# Lecture Notes: A Nanobody on a Helical Face of a Ribbon-Helix-Helix Protein

## The target and its site

The target is a ribbon-helix-helix protein of the CopG family from Acidobacteriaceae; the sequence used may be one domain of it. Proteins of this family are typically small DNA-binding regulators.

Target sequence: MRVLPNTETRTLEDRLSRSKSRPARAYVAQARVTGPEQHELESAARRQGKALSEWARDVLLREARHSSGDAVFTELIATRMLMVNLLKPLALGEKVSPAWITEAMTMVRKEKHKAAQEVMQQYTQAAGKE

The binder is a nanobody, a single antibody domain that reaches its target through three loops, CDR1, CDR2 and CDR3. Residues are numbered sequentially along each chain.

Starting binder: QVQLQESGGGLVQAGGSLRLSCAASGSTSYLGRMGWYRQAPGKQRELVAVIHFTRTKYADSVKGRFTISRDNAKNTVYLQMDSLRPEDTAVYYCNADNMYSLDEEYWGQGTQVTVSS

Co-folded model of the target and the binder:
């Protein structure tokens, strides 16, 4: 007599298979692509020395987490914030001391993530109105 | 698109006090440098007070009598005006710039402050 695993039994086996420090990968995220798209994706994975499925997982999770794109955009906004806040008093003939520069850098570091979110929303809203 | 709305102006006797408020609204919630200017009839608009992060600057004519402050969570700047004099009579304008834009500067419509003798 053959007994098929039930859902609870499969869940337990999935947990046990994680003994090598990774959760079981039980789900598939997928999209249909054309032949040329498939070739393009395979070439991109090969350039990084990855199987297509591993490369695709890494790219999809990176996009979902906004990890590297967010960092670049955030640092660009932080740089812009620093420039604006230092250039304005200079243009008005005010002195900019080292203590002031330190305060500006501290405030920019504190606010850069929130400012980047606000700037990105402005681009989305402006594009929607054009 | 930031809009600035002043409030708190009015008529007050010399020696009295007023508190002006300027609330910012619109597509950006982060204002950098904020300040108050005033313009009496027939005169040029002049700086009264400015606040940029923790740094404040005042016109000599109001030092010790006026205090600028801001609530960043509300995007609001305040001007506490004490020991008012008839020469403080003017339209008071709120001014702000954007923390991440060099060319975005905004002005309110103004609020009248009249100090009677």
């Amino acid at each position: 007599m053959r007994v098929l695993p039930n859902t609870e039994t499969r869940t337990l086996e999935d947990r046990l298979s994680r003994s090598k420090s990774r959760p079981a990968r039980a789900y598939v995220a997928q999209a249909r692509v054309t032949g040329p798209e498939q070739h393009e994706l395979e070439s991109a994975a090969r350039r990084q020395g990855k199987a297509l499925s591993e490369w695709a997982r890494d790219v999809l999770l990176r996009e979902a987490r906004h990890s590297s794109g967010d960092a670049v955009f955030t640092e660009l906004i932080a740089t812009r914030m620093l420039m604006v806040n230092l250039l304005k008093p200079l243009a008005l003939g005010e002195k900019v001391s080292p203590a002031w520069i330190t305060e500006a850098m501290t405030m920019v570091r504190k606010e850069k993530h929130k400012a980047a979110q606000e700037v990105m929303q402005q681009y989305t809203q402006a594009a929607g109105k054009e | 698109q930031v809009q600035l709305q002043e409030s708190g102006g009015g008529l007050v006797q010399a020696g009295g006090s007023l508190r002006l408020s300027c609330a910012a609204s619109g597509s950006t919630s982060y204002l950098g440098r904020m300040g108050w200017y005033r313009q009496a009839p027939g005169k040029q608009r002049e700086l009264v007070a400015v606040i940029h992060f923790t740094r404040t600057k005042y016109a000599d004519s109001v030092k010790g009598r006026f205090t600028i402050s801001r609530d960043n969570a509300k995007n609001t700047v305040y001007l506490q005006m004490d020991s008012l004099r008839p020469e403080d009579t003017a339209v008071y304008y709120c001014n702000a710039d954007n923390m991440y834009s060099l060319d975005e500067e905004y002005w309110g419509q103004g609020t009248q402050v009249t100090v009677s003798s």

Every structure here is modelled, and each edit's effect is inferred from how a structure prediction model rates the interface; nothing is measured.

The site is mostly helical, with one short loop around the target's Glu94. It mixes greasy residues (Met81, Val84, Trp100, Met107) with acidic ones (Glu94, Glu103, Glu111, Glu118). In the starting model, the binder's CDR2 covers Trp100 and Glu103, CDR3 lies along Met81 and Val84, and Tyr30 of CDR1 rests near Glu118.

## The CDR2 ridge and the tip of CDR3

The first mutant carries one edit in CDR2, His52 to Gln. His52 hydrogen-bonds to the target's Asn85 and packs against Asn85, Pro89 and Trp100. The mutant performs on a par with the starting design in silico, which remains the best design so far. Gln52 still hydrogen-bonds to Asn85, now reaching its backbone too, and stays against Trp100. Probably one polar, hydrogen-bonding side chain simply stands in for another.

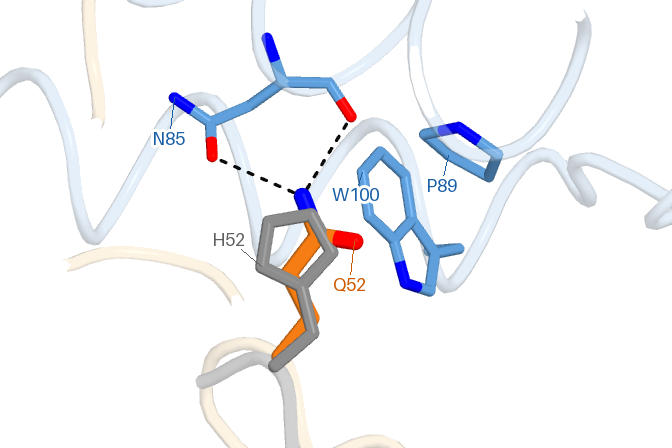
His52 to Gln, with the old side chain in gray, the new one in orange and the target's Asn85, Pro89 and Trp100 in blue. Here and below, any dashes link polar atoms that lie close in one sampled model; the text counts only contacts that most of the models share.

The next mutant combines Phe53 to Tyr in CDR2 with Tyr100 to Trp in CDR3. Phe53 packs on a broad patch: Asn85, Trp100, Glu103, Ala104 and Met107. Tyr100 touches Met81, Ala115 and Val119, and hydrogen-bonds to Gln122. The pair is expected to reduce affinity, and the starting design stands. The model settles on no reliable placement for either new side chain, so the contacts cannot say which edit does the harm.

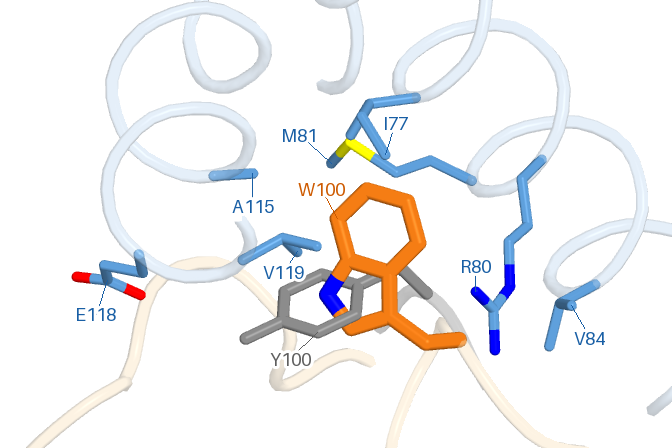
Tyr100 to Trp, shown with the target's Ile77, Arg80, Met81, Val84, Ala115, Glu118 and Val119.

Two edits to Leu come together next: Arg55 to Leu and Tyr100 to Leu. Arg55 packs on the target's Trp100, while Tyr100 has the contacts just described. Predicted affinity is about unchanged, so the best design so far is still the starting one. Leu55 keeps the Trp100 contact; Leu100 keeps Met81 but gives up Ala115, Val119 and Gln122. Greasy Leu plausibly suits the greasy part of each spot, though the pairing could hide opposite effects.

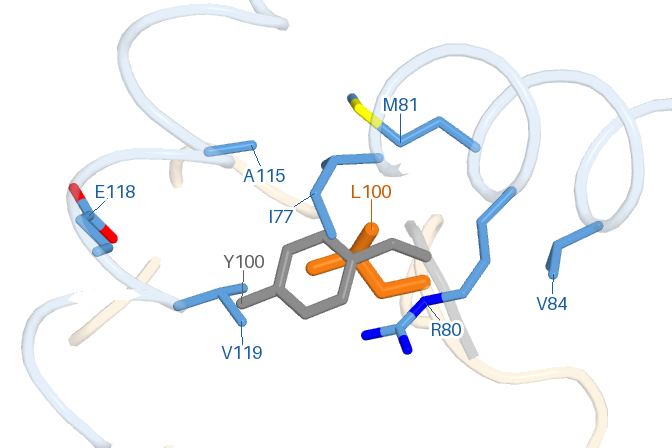
Tyr100 to Leu, shown with the target's Ile77, Arg80, Met81, Val84, Ala115, Glu118 and Val119.

The following mutant carries His52 to Leu and Lys57 to Arg, both in CDR2. His52 bonds to Asn85, and Lys57 forms a salt bridge with Glu94. This mutant underperforms the starting design in silico and is set aside. Its new side chains have no dependable modelled position. Leu cannot hydrogen-bond to Asn85 through its side chain, which may contribute, but the two edits are not separated.

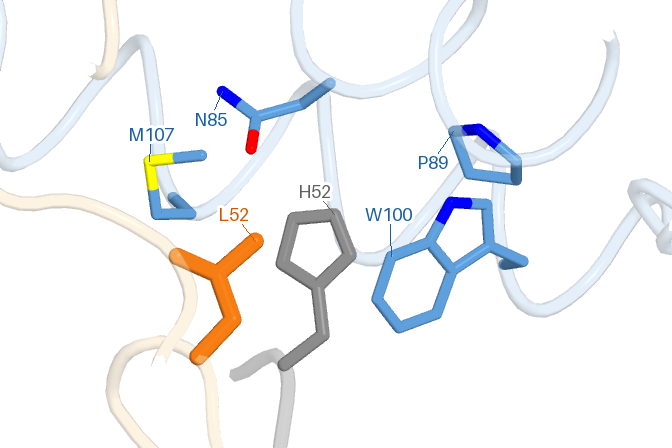
His52 to Leu, shown with the target's Asn85, Pro89, Trp100 and Met107.

Next, Phe53 becomes Leu and Arg55 becomes Lys. In the starting design Phe53 covers the Trp100, Glu103, Ala104 and Met107 patch, and Arg55 lies against Trp100. The double mutant outperforms the starting design in silico and becomes the best design so far. Leu53 retains all of that patch except Asn85. Lys55 stays on Trp100 and adds a salt bridge with Glu94. That new charge pairing is a likely source of the gain, although Leu53 may share in it.

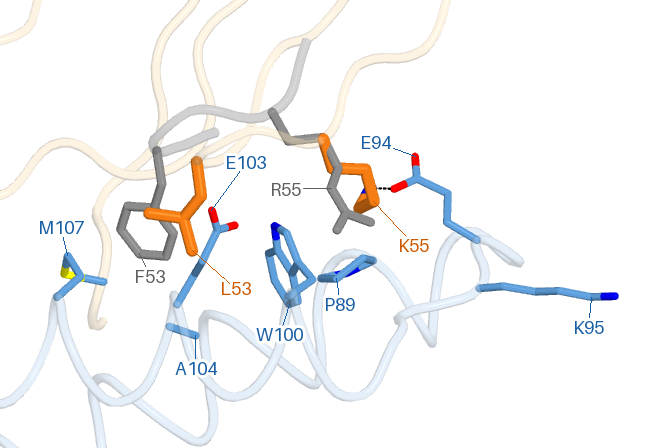
Phe53 to Leu and Arg55 to Lys, shown with the target's Pro89, Glu94, Lys95, Trp100, Glu103, Ala104 and Met107.

## CDR3 along the first helix

On this new background, Leu53 to Met is paired with Met99 to Arg. Leu53 packs on Trp100, Glu103, Ala104 and Met107; Met99 sits on Met81 and Met107, and its backbone hydrogen-bonds to Asn85. The pair is predicted to bind less well than the best design so far, which is kept. Met53 holds the same four contacts. Arg99 gains a salt bridge with Glu111 but loses its predecessor's contacts, so a charged group replacing a greasy one is the likelier problem.

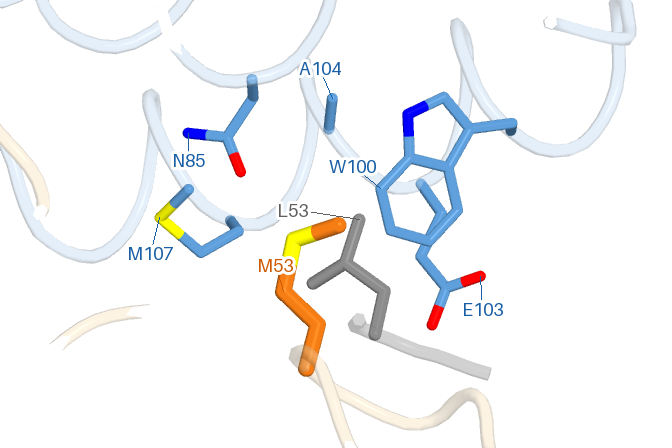
Leu53 to Met, shown with the target's Asn85, Trp100, Glu103, Ala104 and Met107.

A single edit follows, Leu102 to Phe. Leu102 makes one contact, packing on Val84. The mutant neither outperforms nor underperforms the best design so far in silico, and it is not carried forward. Phe102 spreads further, onto Leu87 and Lys88 as well as Val84. Elsewhere Lys57 loses its salt bridge with Glu94, which may offset what the larger ring gains.

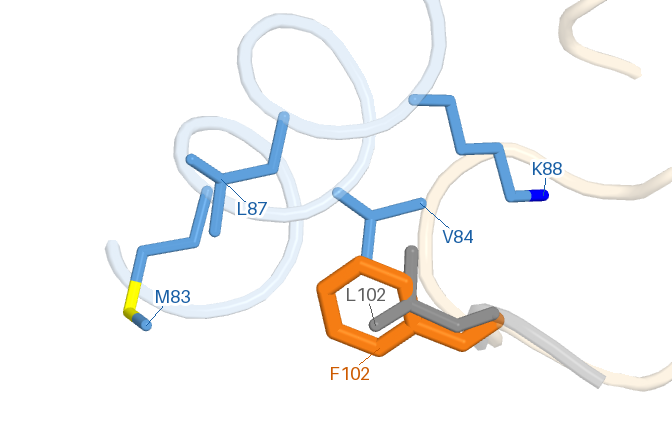
Leu102 to Phe, shown with the target's Met83, Val84, Leu87 and Lys88.

Now Tyr100 to Arg is tried alone. Tyr100 packs on Arg80, Met81 and Val119 in the current best design, and its backbone hydrogen-bonds to Arg80. The edit is expected to enhance affinity, and Arg100 is carried forward. The backbone bond remains, the side chain still packs on Met81 and Val119, and it forms a salt bridge with Glu118. Opposite charges meeting there probably explain the improvement.

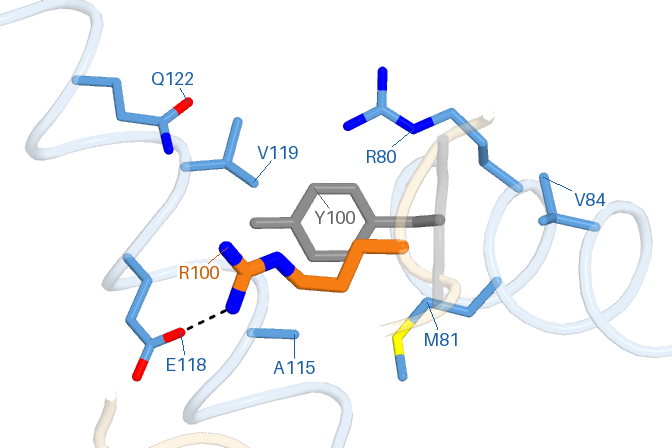
Tyr100 to Arg, shown with the target's Arg80, Met81, Val84, Ala115, Glu118, Val119 and Gln122.

## CDR1 over the acidic helix

Ser27 to Thr and Tyr30 to Gln arrive together in CDR1. Ser27 has only a marginal contact with Glu118, while Tyr30 packs on Met107 and Glu111. The mutant underperforms in silico, leaving the best design so far in place. Neither new residue holds a steady contact, and the neighboring backbone bonds from Thr28 and Ser29 to Glu118 vanish. Losing the aromatic ring of Tyr30 is a reasonable suspect, given how little Ser27 does.

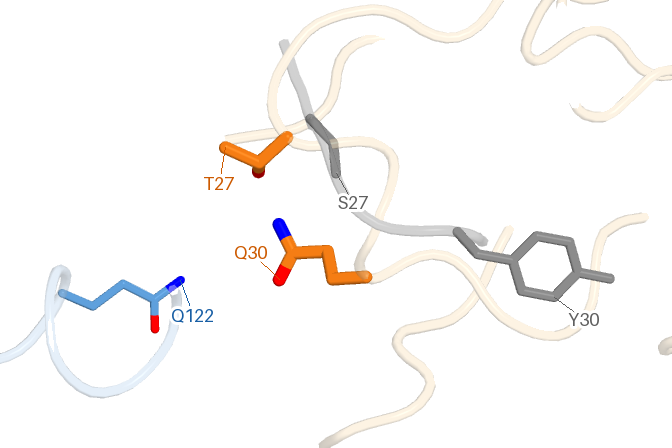
Tyr30 to Gln and Ser27 to Thr, with the old binder laid onto the new pose and the target's Gln122 drawn.

Thr28 to Tyr is then combined with Arg100 to Asn. Thr28 hydrogen-bonds to Glu118 through its side chain, and its backbone bonds to Lys114 and Glu118. Arg100 holds the salt bridge with Glu118 and packs on Met81, Ala115 and Val119. Predicted affinity hardly moves, and the best design so far is retained. Tyr28 makes only loose contact with Lys114 and Glu118, and Asn100 keeps Ala115 alone. The contacts do not explain why so much loss costs so little.

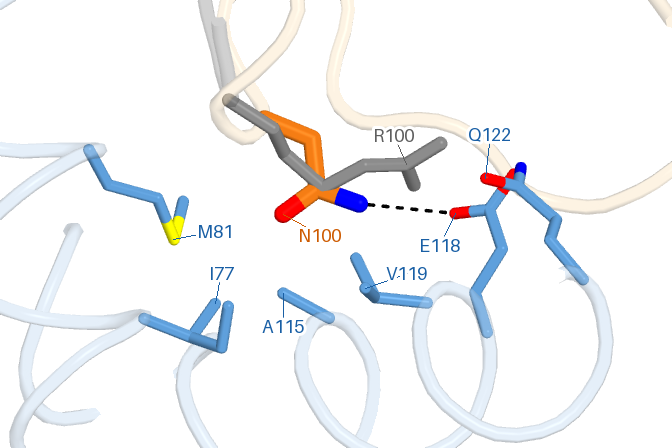
Arg100 to Asn, shown with the target's Ile77, Met81, Ala115, Glu118, Val119 and Gln122.

Gly32 to Trp in CDR1 comes with His52 to Gln, an edit seen earlier. Gly32 has no steady contact; His52 bonds to Asn85 and packs on Asn85, Pro89 and Trp100. Together the edits outperform the best design so far in silico and replace it. Trp32 packs on Met81, Asn85, Met107, Val108 and Glu111, while Gln52 keeps its bonds to Asn85. Because Gln52 alone made no difference on the starting background, the large new aromatic surface is the likelier contributor.

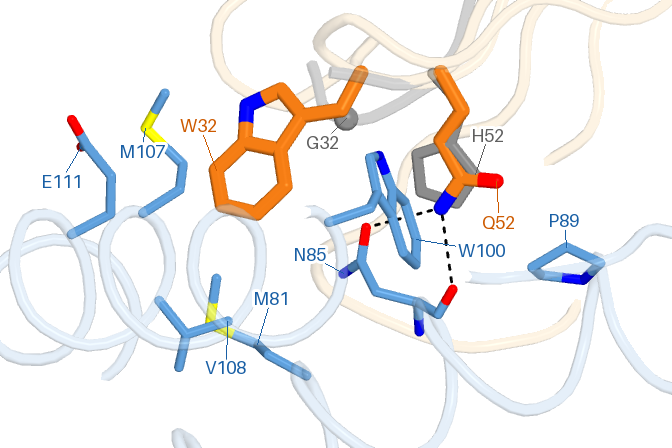
His52 to Gln and Gly32 to Trp, shown with the target's Met81, Asn85, Pro89, Trp100, Met107, Val108 and Glu111.

## Back to CDR2, beside Glu103

Thr54 to Tyr is a lone edit. Thr54 hydrogen-bonds to Glu103 through both backbone and side chain and packs against it. The change is expected to reduce affinity, so Thr54 stays. Tyr54 packs on Trp100 and Glu103 and bonds to the backbone of Trp100, but both Glu103 hydrogen bonds are gone. The bulkier side chain probably fits poorly where a small hydroxyl residue sat.

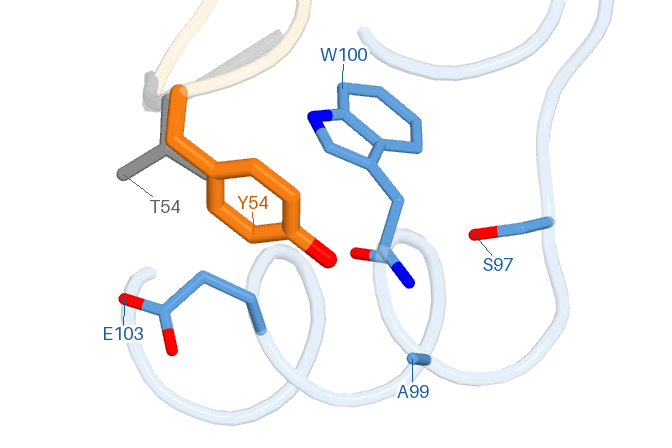
Thr54 to Tyr, shown with the target's Ser97, Ala99, Trp100 and Glu103.

The next mutant joins Tyr30 to Ile with Leu53 to Ala. Tyr30 now packs on Met81, Ala115 and Glu118 and hydrogen-bonds to Glu118 and the backbone of Ala115; Leu53 covers its usual patch. The mutant underperforms by a wide margin in silico, and the best design so far is unchanged. Ile30 barely grazes Met107 and Glu111, Ala53 keeps only Glu103 and Met107, and Trp32 loses several contacts. Ile cannot hydrogen-bond through its side chain and Ala is small, so both edits may contribute.

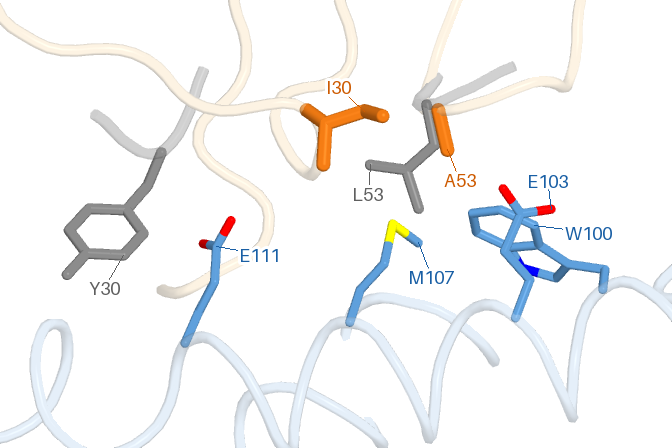
Tyr30 to Ile and Leu53 to Ala, with the old binder laid onto the new pose and the target's Trp100, Glu103, Met107 and Glu111 drawn.

Leu53 to Phe then appears beside Lys57 to Arg. Leu53 packs on Trp100, Glu103, Ala104 and Met107, and Lys57 rests on Glu94. The pair matches the best design so far in silico without displacing it. Phe53 adds Asn85 to the same patch, and Arg57 gains a salt bridge with Glu94 and a bond to the backbone of Leu92. The contacts look richer, yet they do not explain the lack of gain.

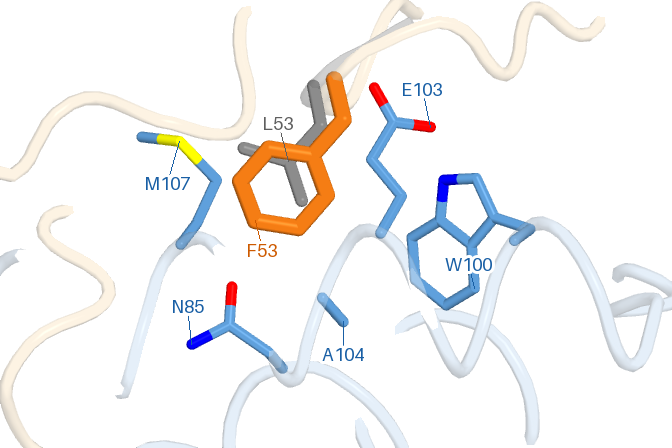
Leu53 to Phe, shown with the target's Asn85, Trp100, Glu103, Ala104 and Met107.

Last comes Leu53 to His, alone, against the same four-residue patch. It is expected to reduce affinity and is not kept. His53 holds all four packing contacts and even adds a hydrogen bond to Asn85. A more polar ring in a largely greasy spot is the probable cost.

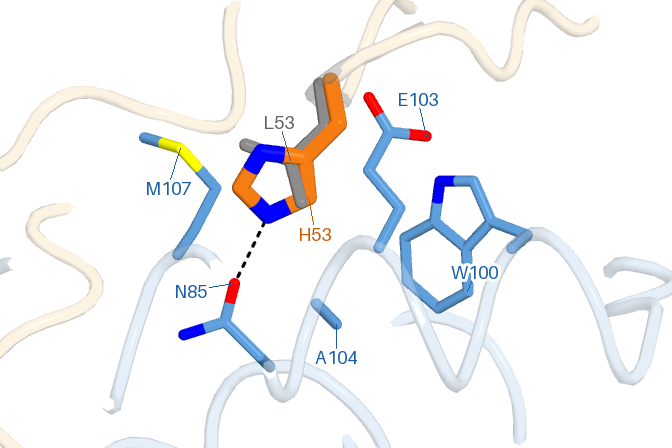
Leu53 to His, shown with the target's Asn85, Trp100, Glu103, Ala104 and Met107.

## The whole interface, and what this target wants

The overall best is therefore the design carrying Trp32, Gln52, Leu53, Lys55 and Arg100. It far outperforms the starting design in silico, though its modelled interface earns only moderate confidence.

Final binder: QVQLQESGGGLVQAGGSLRLSCAASGSTSYLWRMGWYRQAPGKQRELVAVIQLTKTKYADSVKGRFTISRDNAKNTVYLQMDSLRPEDTAVYYCNADNMRSLDEEYWGQGTQVTVSS

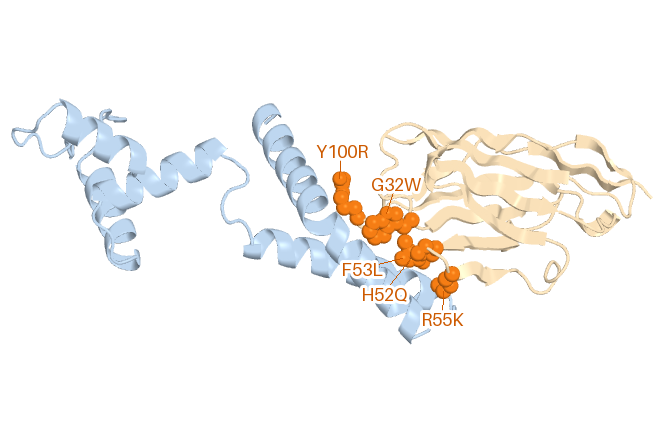
The whole final complex, with the target in pale blue, the binder in pale orange and the side chains that differ from the start as orange spheres.

The predictions favor a binder that pairs greasy surface with well-placed positive charge. Position 53 wants a greasy side chain of fair size over Trp100 and Met107: Leu serves well, Phe appears tolerable, His is disfavored, and Ala falls in a much weaker pair. Position 32 seems to welcome a broad aromatic such as Trp. Position 30 is best left as Tyr, since both replacements, each tested with a partner edit, do worse.

Charge helps where an acidic residue is in reach. Arg100 meets Glu118 and improves the prediction on its own, although Asn100, tested with a second edit, does about as well. Lys55 meets Glu94 within a favorable pair. At position 99, however, Arg appears in a losing pair despite its salt bridge, so Met is the safer choice.

Position 52 suits a polar side chain that can bond to Asn85, either His or Gln, and position 54 wants small Thr beside Glu103 rather than bulky Tyr. At position 102, Leu is enough, as Phe brings no predicted gain. The broad caution is to avoid trading a fitted greasy contact for polarity, or a small residue's hydrogen bonds for bulk.